Target, an N-terminal domain-containing protein from Candidatus Falkowbacteria: MTISVKSNWTGSKNTSELVRKQIAERWGEDEAKRYNPFENCLTFKQWLKNGCVVRKDEKAIRSFIVIEKKDKKTGAVIEKRLKTIYLFYEKQVESRA

Starting design, an 82-residue minibinder: NGLSYEDLDFSGMSPDEIKEAAFEVLGIEDKDKFYDAMDAIKDAEDDEETMSGLEALRELMKDASEEDWYYAQEIMLVFMKQ

This is the structural model for those sequences.
């Protein structure tokens, strides 16, 4: 079994296409062009801390990050794991008053 | 019951007090599941755990108004800071 996964963080360019595709599927290609991984597609807690709430019944967009374990002596990566993250696009949230 | 959203001033409240007030103002039926969902979101170590708790809360509030859902998140923000 081989795992080939590119490293990615929430809002990272490395998974931008994965997220953009899901936005395109739900709201169309013109909307997907507006996607900005640093600004308008965030996790639940990120939205909440930034003054927005997720609207009722909105379904998250799935993405992932890669968690790396490194050898403490050499700094070499010895293990990579996928961790699922869940994002909400700006059309799924409302500003708090 | 006794609380309204206008009474949402949680300053000085413990986490247990916030959960009790939230339970009363939101009108949620299952107290234990509600407390578990709030704790799960607050104590989550990663986003997957956060979403597990959020999904539990969504199920508890599936028939709630958009307004109640909005205020549940307002309360959750305050609760997470404790």
């Amino acid at each position: 079994m081989t795992i080939s996964v590119k490293s990615n963080w929430t809002g990272s360019k490395n998974t931008s296409e994965l997220v953009r595709k899901q936005i395109a599927e739900r709201w169309g290609e013109d909307e997907a062009k507006r996607y900005n991984p640093f600004e308008n597609c965030l996790t639940f807690k990120q939205w909440l801390k930034n003054g927005c709430v997720v609207r009722k019944d909105e379904k998250a967009i799935r993405s992932f990050i890669v968690i790396e374990k490194k050898d403490k002596k050499t700094g070499a990566v010895i293990e990579k794991r996928l961790k699922t993250i869940y994002l909400f696009y700006e059309k799924q949230v409302e500003s708090r008053a | 019951n006794g609380l309204s959203y206008e009474d949402l001033d949680f300053s000085g409240m413990s986490p247990d007090e916030i959960k009790e007030a939230a339970f009363e103002v939101l009108g949620i039926e299952d107290k234990d599941k509600f407390y578990d969902a709030m704790d799960a979101i607050k104590d989550a170590e990663d986003d997957e755990e956060t979403m597990s708790g959020l999904e539990a809360l969504r199920e508890l509030m599936k028939d709630a108004s958009e307004e109640d859902w909005y205020y549940a998140q307002e309360i959750m923000l305050v609760f997470m800071k404790q």

The target site combined nonpolar residues (Phe44, Leu48, Val53, Phe88), basic side chains (Lys45, Lys56, Lys83, Arg96) and accessible backbone at Val54, Glu58 and Tyr86. The binder met it mainly through helices 3 and 4. Each step edited the best design so far, called the template. All structures and binding outcomes were computed, and none was measured.

## Step 1

The predicted effect of W69E+Q73W+L77V on binding was strongly negative. Binder Trp69 and Gln73 had hydrogen-bonded to the target's Val54 backbone, while Leu77 lay against target Leu48. The variant could not be placed reliably, possibly because these contacts were disrupted together.

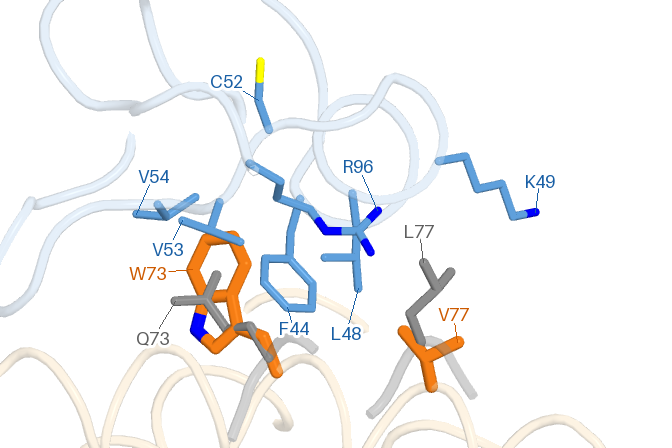
Q73W+L77V overlaid on the template pose near target Phe44, Leu48 and Val54, with old side chains gray, new ones orange and target residues blue. These views use one predicted model apiece and draw its polar contacts as dashes; the text counts only contacts that most of the models share.

## Step 2

R58G+E74W appeared inconsequential for predicted binding and was not kept. Hydrogen bonds from binder Arg58 to target Glu58 and from binder Ala64 to target Lys56 disappeared. Trp74 gave up a salt bridge to target Arg96 but added packing with Leu48, Gly51 and Val53, which may have compensated.

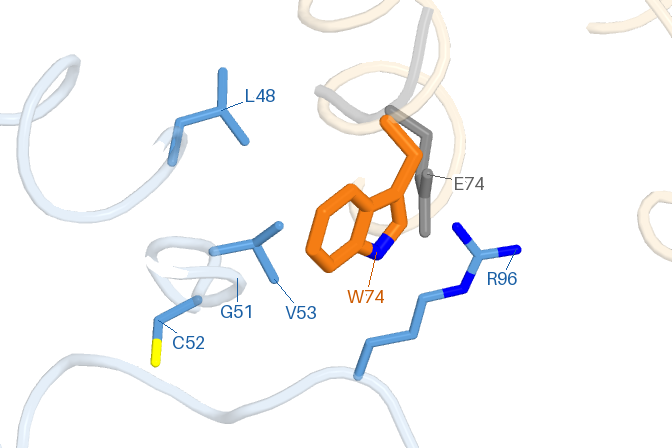
E74W beside target Leu48, Gly51, Val53 and Arg96.

## Step 3

The modelled outcome of Q73R+M80E for target engagement was a large loss, with no dependable pose. Gln73 had rested on target Phe44 and Val53, and Met80 on target Lys45. Charged replacements may have suited these packing roles poorly.

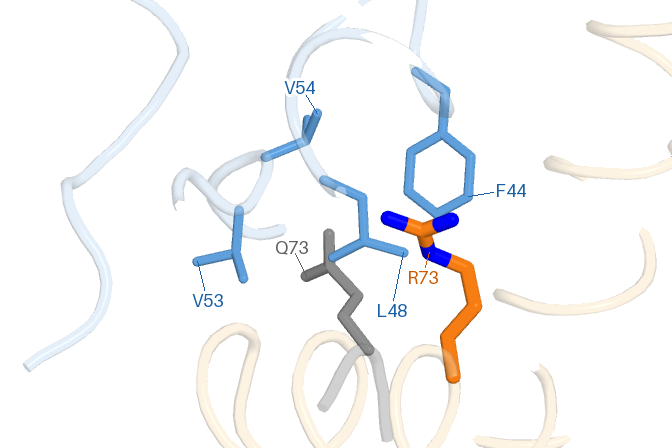
Q73R overlaid on the template pose near target Phe44, Val53 and Val54.

## Step 4

The computed effect of P15G+A56K on binding was positive, and the variant became the template. Neither position steadily touched the target before or after, so direct contacts did not explain the gain. Elsewhere, binder Glu67 formed a salt bridge with target Arg96, and binder Glu66 no longer lay near the like charge of target Glu94. Binder Tyr70 gained packing on target Arg55 and lost its hydrogen bond to Ala97.

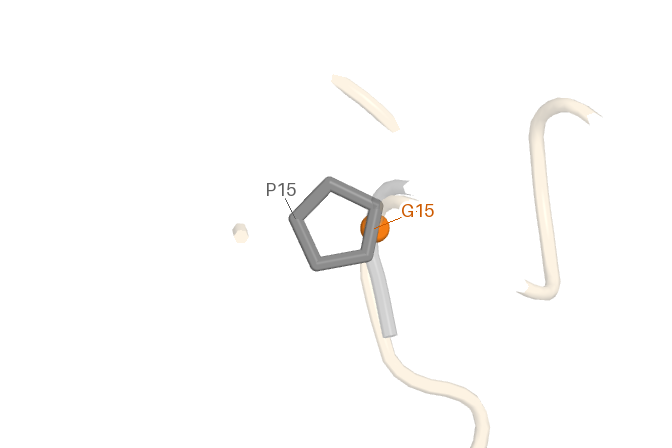
P15G, with no target residue near enough to draw.

## Step 5

D46W+E48D+R58L appeared highly detrimental to predicted binding. Asp46 had paired with target Lys83, Glu48 had hydrogen-bonded to target Thr84, and Arg58 to the target's Glu58 backbone. No reliable complex emerged, and the edits' separate costs were unknown.

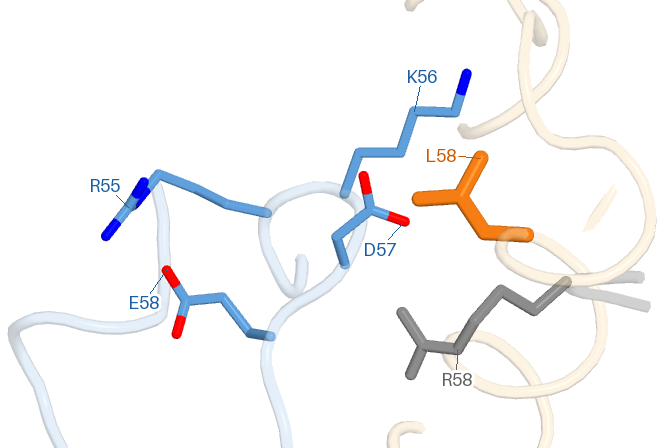
R58L overlaid on the template pose near target Asp57 and Glu58.

## Step 6

The predicted outcome of A44V+Q73Y was a large loss of engagement, leaving the pose uncertain. Ala44 had only grazed target Lys45, whereas Gln73 had fitted against target Phe44, Val53 and Val54. As with tryptophan and arginine, tyrosine may have been too large to reproduce glutamine's hydrogen bond to the backbone.

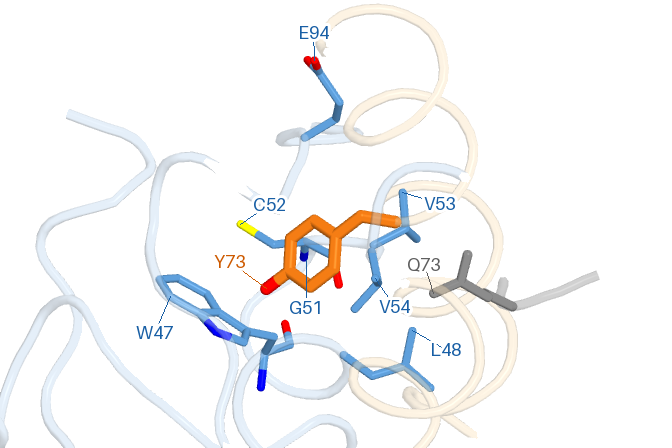
Q73Y overlaid on the template pose near target Leu48, Val53 and Val54.

## Step 7

The effect of A40K+E66R+Y71I on modelled binding was positive, and all three edits entered the template. Position 40 stayed clear of the target. Arg66 only brushed target Lys56, losing the hydrogen bond made by Glu66, and Ile71 came into light contact with target Arg96. These changes offered no clear explanation for the improvement.

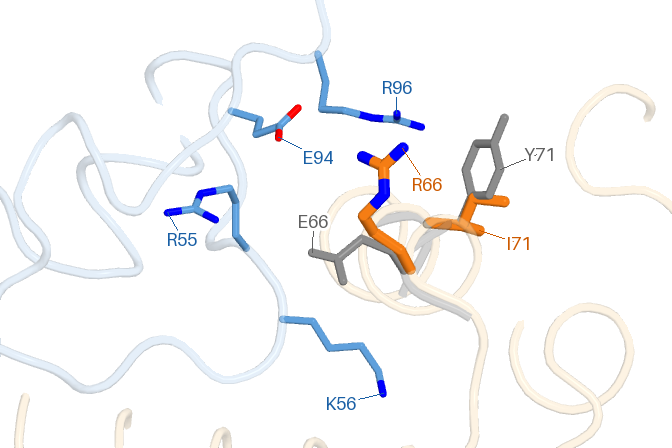
E66R+Y71I beside target Lys56, Glu94 and Arg96.

## Step 8

D47N+M76L appeared strongly detrimental in the prediction. Asn47 kept the hydrogen bond to the target's Tyr86 backbone but left Thr43, while Leu76 newly pressed against target Phe44. Despite new hydrogen bonds elsewhere, binder Glu67 and Tyr70 lost their contacts with target Arg96, suggesting that helix 4 sat less well.

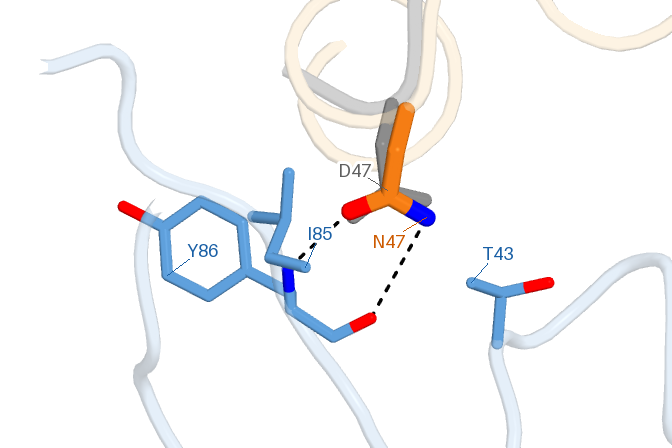
D47N beside target Thr43, Ile85 and Tyr86.

## Step 9

The computed outcome of E29K+D47N+E74D for engagement was a large loss. Position 29 made no steady contact, and Asp74 still paired with target Arg96. However, the pose shifted: Asn47 moved from target Tyr86 to Lys83, binder Asp46 lost its salt bridge there, and binder Thr50 left target Lys45.

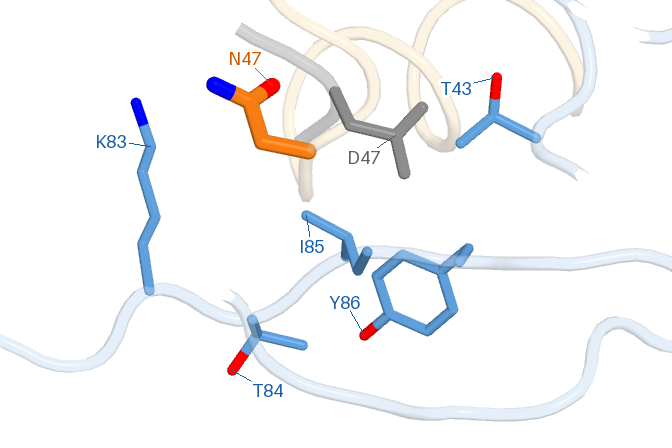
D47N beside target Lys83, Ile85 and Tyr86.

## Step 10

The predicted effect of D46N+R58A+E67D was strongly negative, and no trustworthy pose was found. The edits neutralized the partner of target Lys83, removed the side chain bonded to target Glu58 and shortened a partner of target Arg96. These costs may have added up.

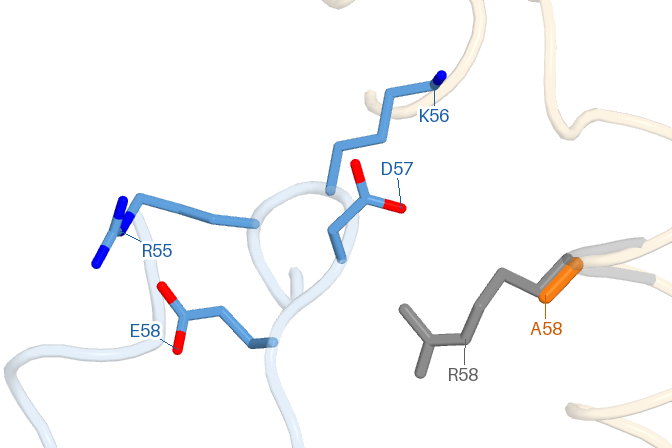
R58A overlaid on the template pose near target Asp57 and Glu58.

## Step 11

W69Y+Y70E appeared very damaging to modelled binding. Tyr69 still lay on target Lys56 but lacked tryptophan's hydrogen bond to Val54. Glu70 paired with target Arg96 as binder Glu67 lost that pairing, and the packing on target Arg55 and Glu94 vanished. Binder Arg58 also lost its hydrogen bond.

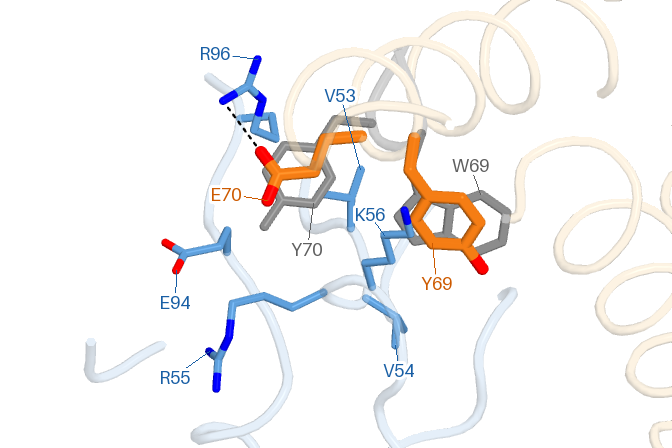
W69Y+Y70E beside target Val54, Lys56 and Arg96.

## Step 12

The outcome of Y35S+D47N+A64S for predicted engagement was essentially no change, so the template stood. Position 35 lay outside the interface, Asn47 still bonded to target Tyr86, and Ser64 reached target Lys56 through its backbone, as alanine had. A charge at position 47 thus seemed dispensable here.

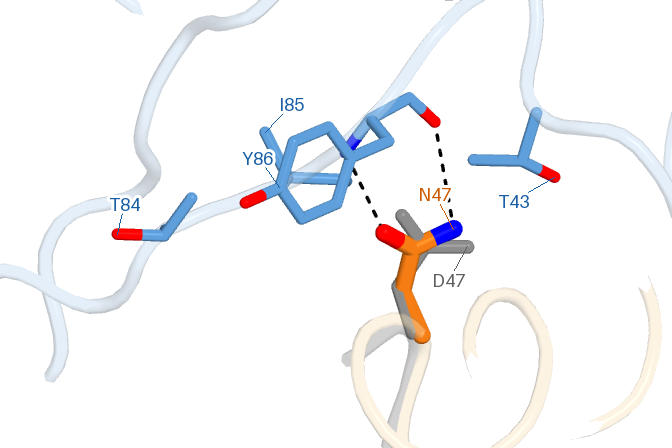
D47N beside target Thr43, Ile85 and Tyr86.

## Step 13

The computed effect of E6S+D47N+T50V was neutral, and the edits were not retained. Position 6 had no steady contact, and Asn47 again held the target's Tyr86 backbone. Val50 rested on target Lys45 like the similarly shaped threonine, suggesting that the hydroxyl mattered little.

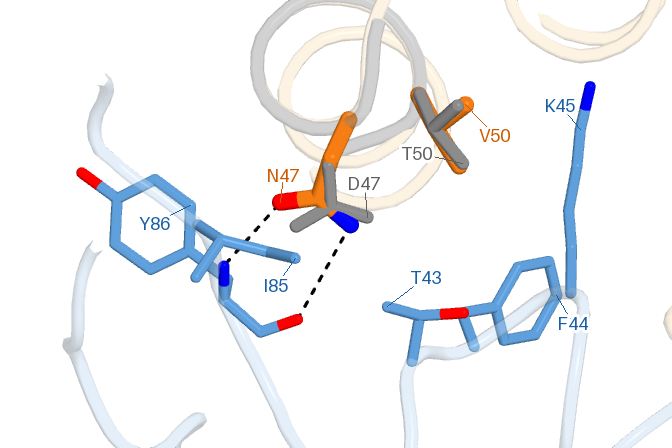
D47N+T50V beside target Lys45, Ile85 and Tyr86.

## Step 14

S65K+Y70M+E74K appeared detrimental to predicted binding. Lys65 lost a faint contact with target Lys56, and Met70 kept tyrosine's packing partners except target Arg96. The salt bridges from binder positions 67 and 74 to that arginine also disappeared, plausibly because Lys74 put a like charge nearby.

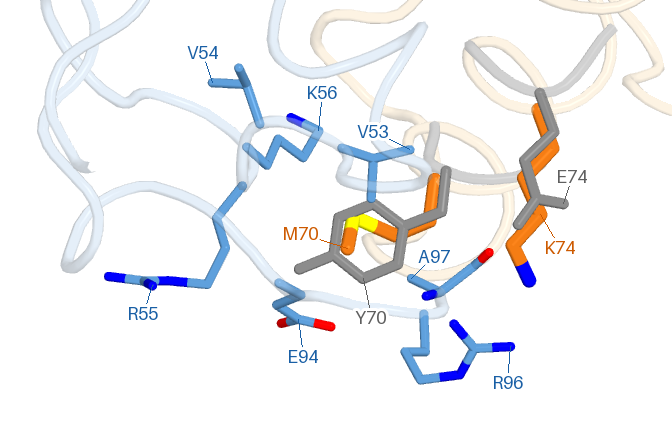
Y70M+E74K beside target Val53, Arg55, Arg96 and Ala97.

## Step 15

The modelled outcome of D47N+R58G+R66E was a large loss, without a credible pose. Gly58 removed the side chain bonded to target Glu58, Asn47 altered the partner of target Tyr86, and Glu66 restored the starting residue near target Lys56. Each had been tolerated in another setting, so the combination or its background probably mattered.

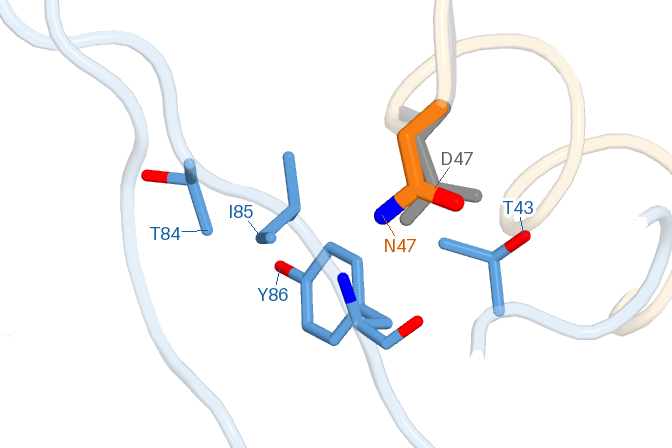
D47N overlaid on the template pose near target Thr43 and Tyr86.

## Step 16

The expected effect of E48D+R58Q+Y70D on binding was strongly negative. Glu48 had touched target Thr84, Arg58 had reached target Glu58, and Tyr70 had spanned target Val53, Arg55, Glu94 and Arg96. The smaller replacements may have fallen short, although no reliable structure was available to show it.

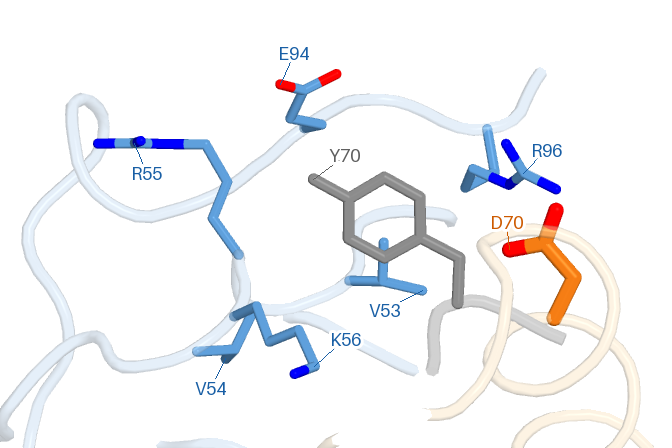
Y70D overlaid on the template pose near target Val53, Arg55 and Arg96.

## Step 17

E48T+R58H+I71M appeared highly detrimental to computed binding. Thr48 only skimmed target Thr84 and Tyr86, His58 bonded to target Asp57 instead of Glu58, and Met71 made no steady contact. Binder Asp47 also lost its hydrogen bond to target Tyr86, suggesting a loosening of helix 3.

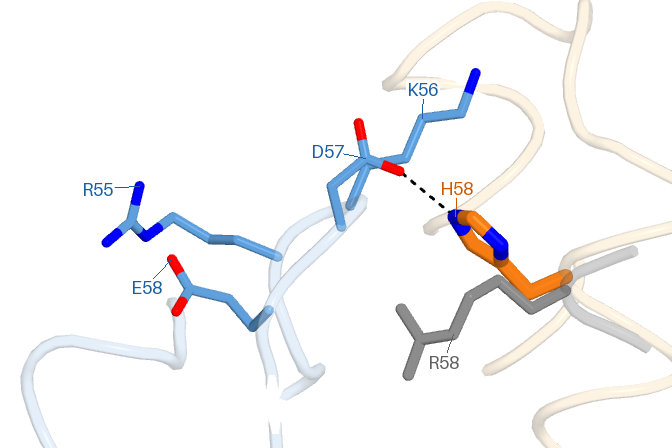
R58H beside target Asp57 and Glu58.

## Step 18

The predicted outcome of I41Y+M51W+Y70K for engagement was a large loss, with the pose unresolved. The Ile41 backbone had bonded to target Lys45, and Met51 had nestled against target Tyr86 and Phe88. Larger rings may have crowded these spots, while Lys70 would have faced the positive charges of target Arg55 and Arg96.

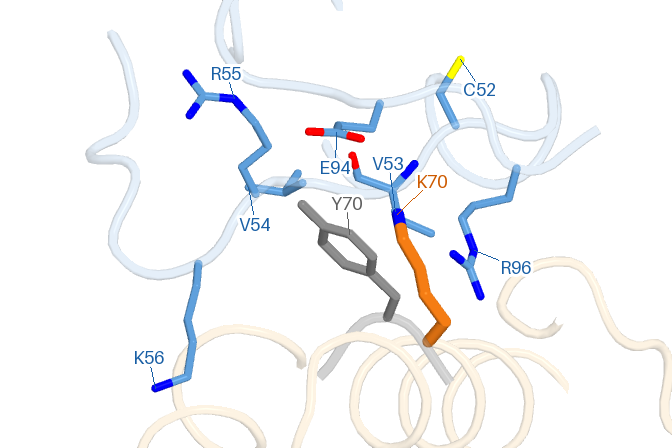
Y70K overlaid on the template pose near target Arg55, Glu94 and Arg96.

## Final design and target preferences

The best design, from step 7, carried P15G+A40K+A56K+E66R+Y71I and was predicted to bind far better than the start.

Final sequence: NGLSYEDLDFSGMSGDEIKEAAFEVLGIEDKDKFYDAMDKIKDAEDDEETMSGLEKLRELMKDASREDWYIAQEIMLVFMKQ

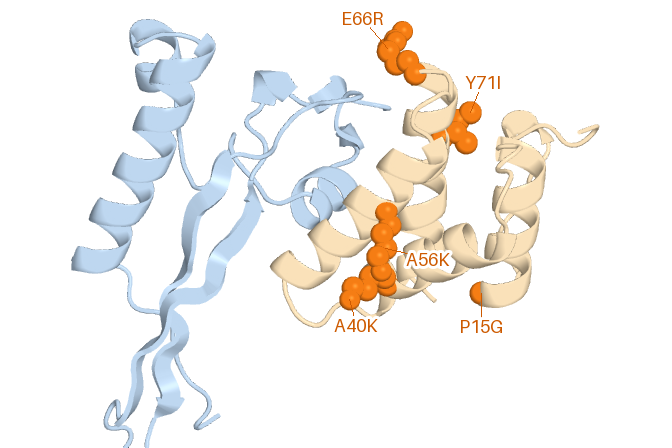
The final complex, with the target pale blue, the binder pale orange and side chains that differ from the start as orange spheres.

The gains came from edits outside the interface or at its edge, for reasons the contacts left unclear. Because edits always came in groups, preferences at single positions were inferred.

On binder helix 4, the predictions favored Trp69 and Gln73 for hydrogen bonds to the target's Val54 backbone, and the broad ring of Tyr70 over target Val53, Arg55 and Arg96. Acidic Glu67 and Glu74 complemented that arginine, although tryptophan at 74 was tolerated once. Nonpolar Leu77 and Met80 covered target Leu48 and Lys45, respectively.

Around binder helix 3, the predictions favored an acid at 46 for target Lys83, glutamate at 48 for target Thr84, and nonpolar Met51 and Leu54 against the target's aromatic residues. Position 47 accepted aspartate or, in some combinations, asparagine bonded to the target's Tyr86 backbone, and position 50 accepted threonine or valine. Arginine was the safest choice at 58, though not indispensable.

The predictions disfavored combinations that enlarged binder Gln73, replaced Trp69, put a charge at 70 or a lysine at 74, or weakened several polar contacts at once.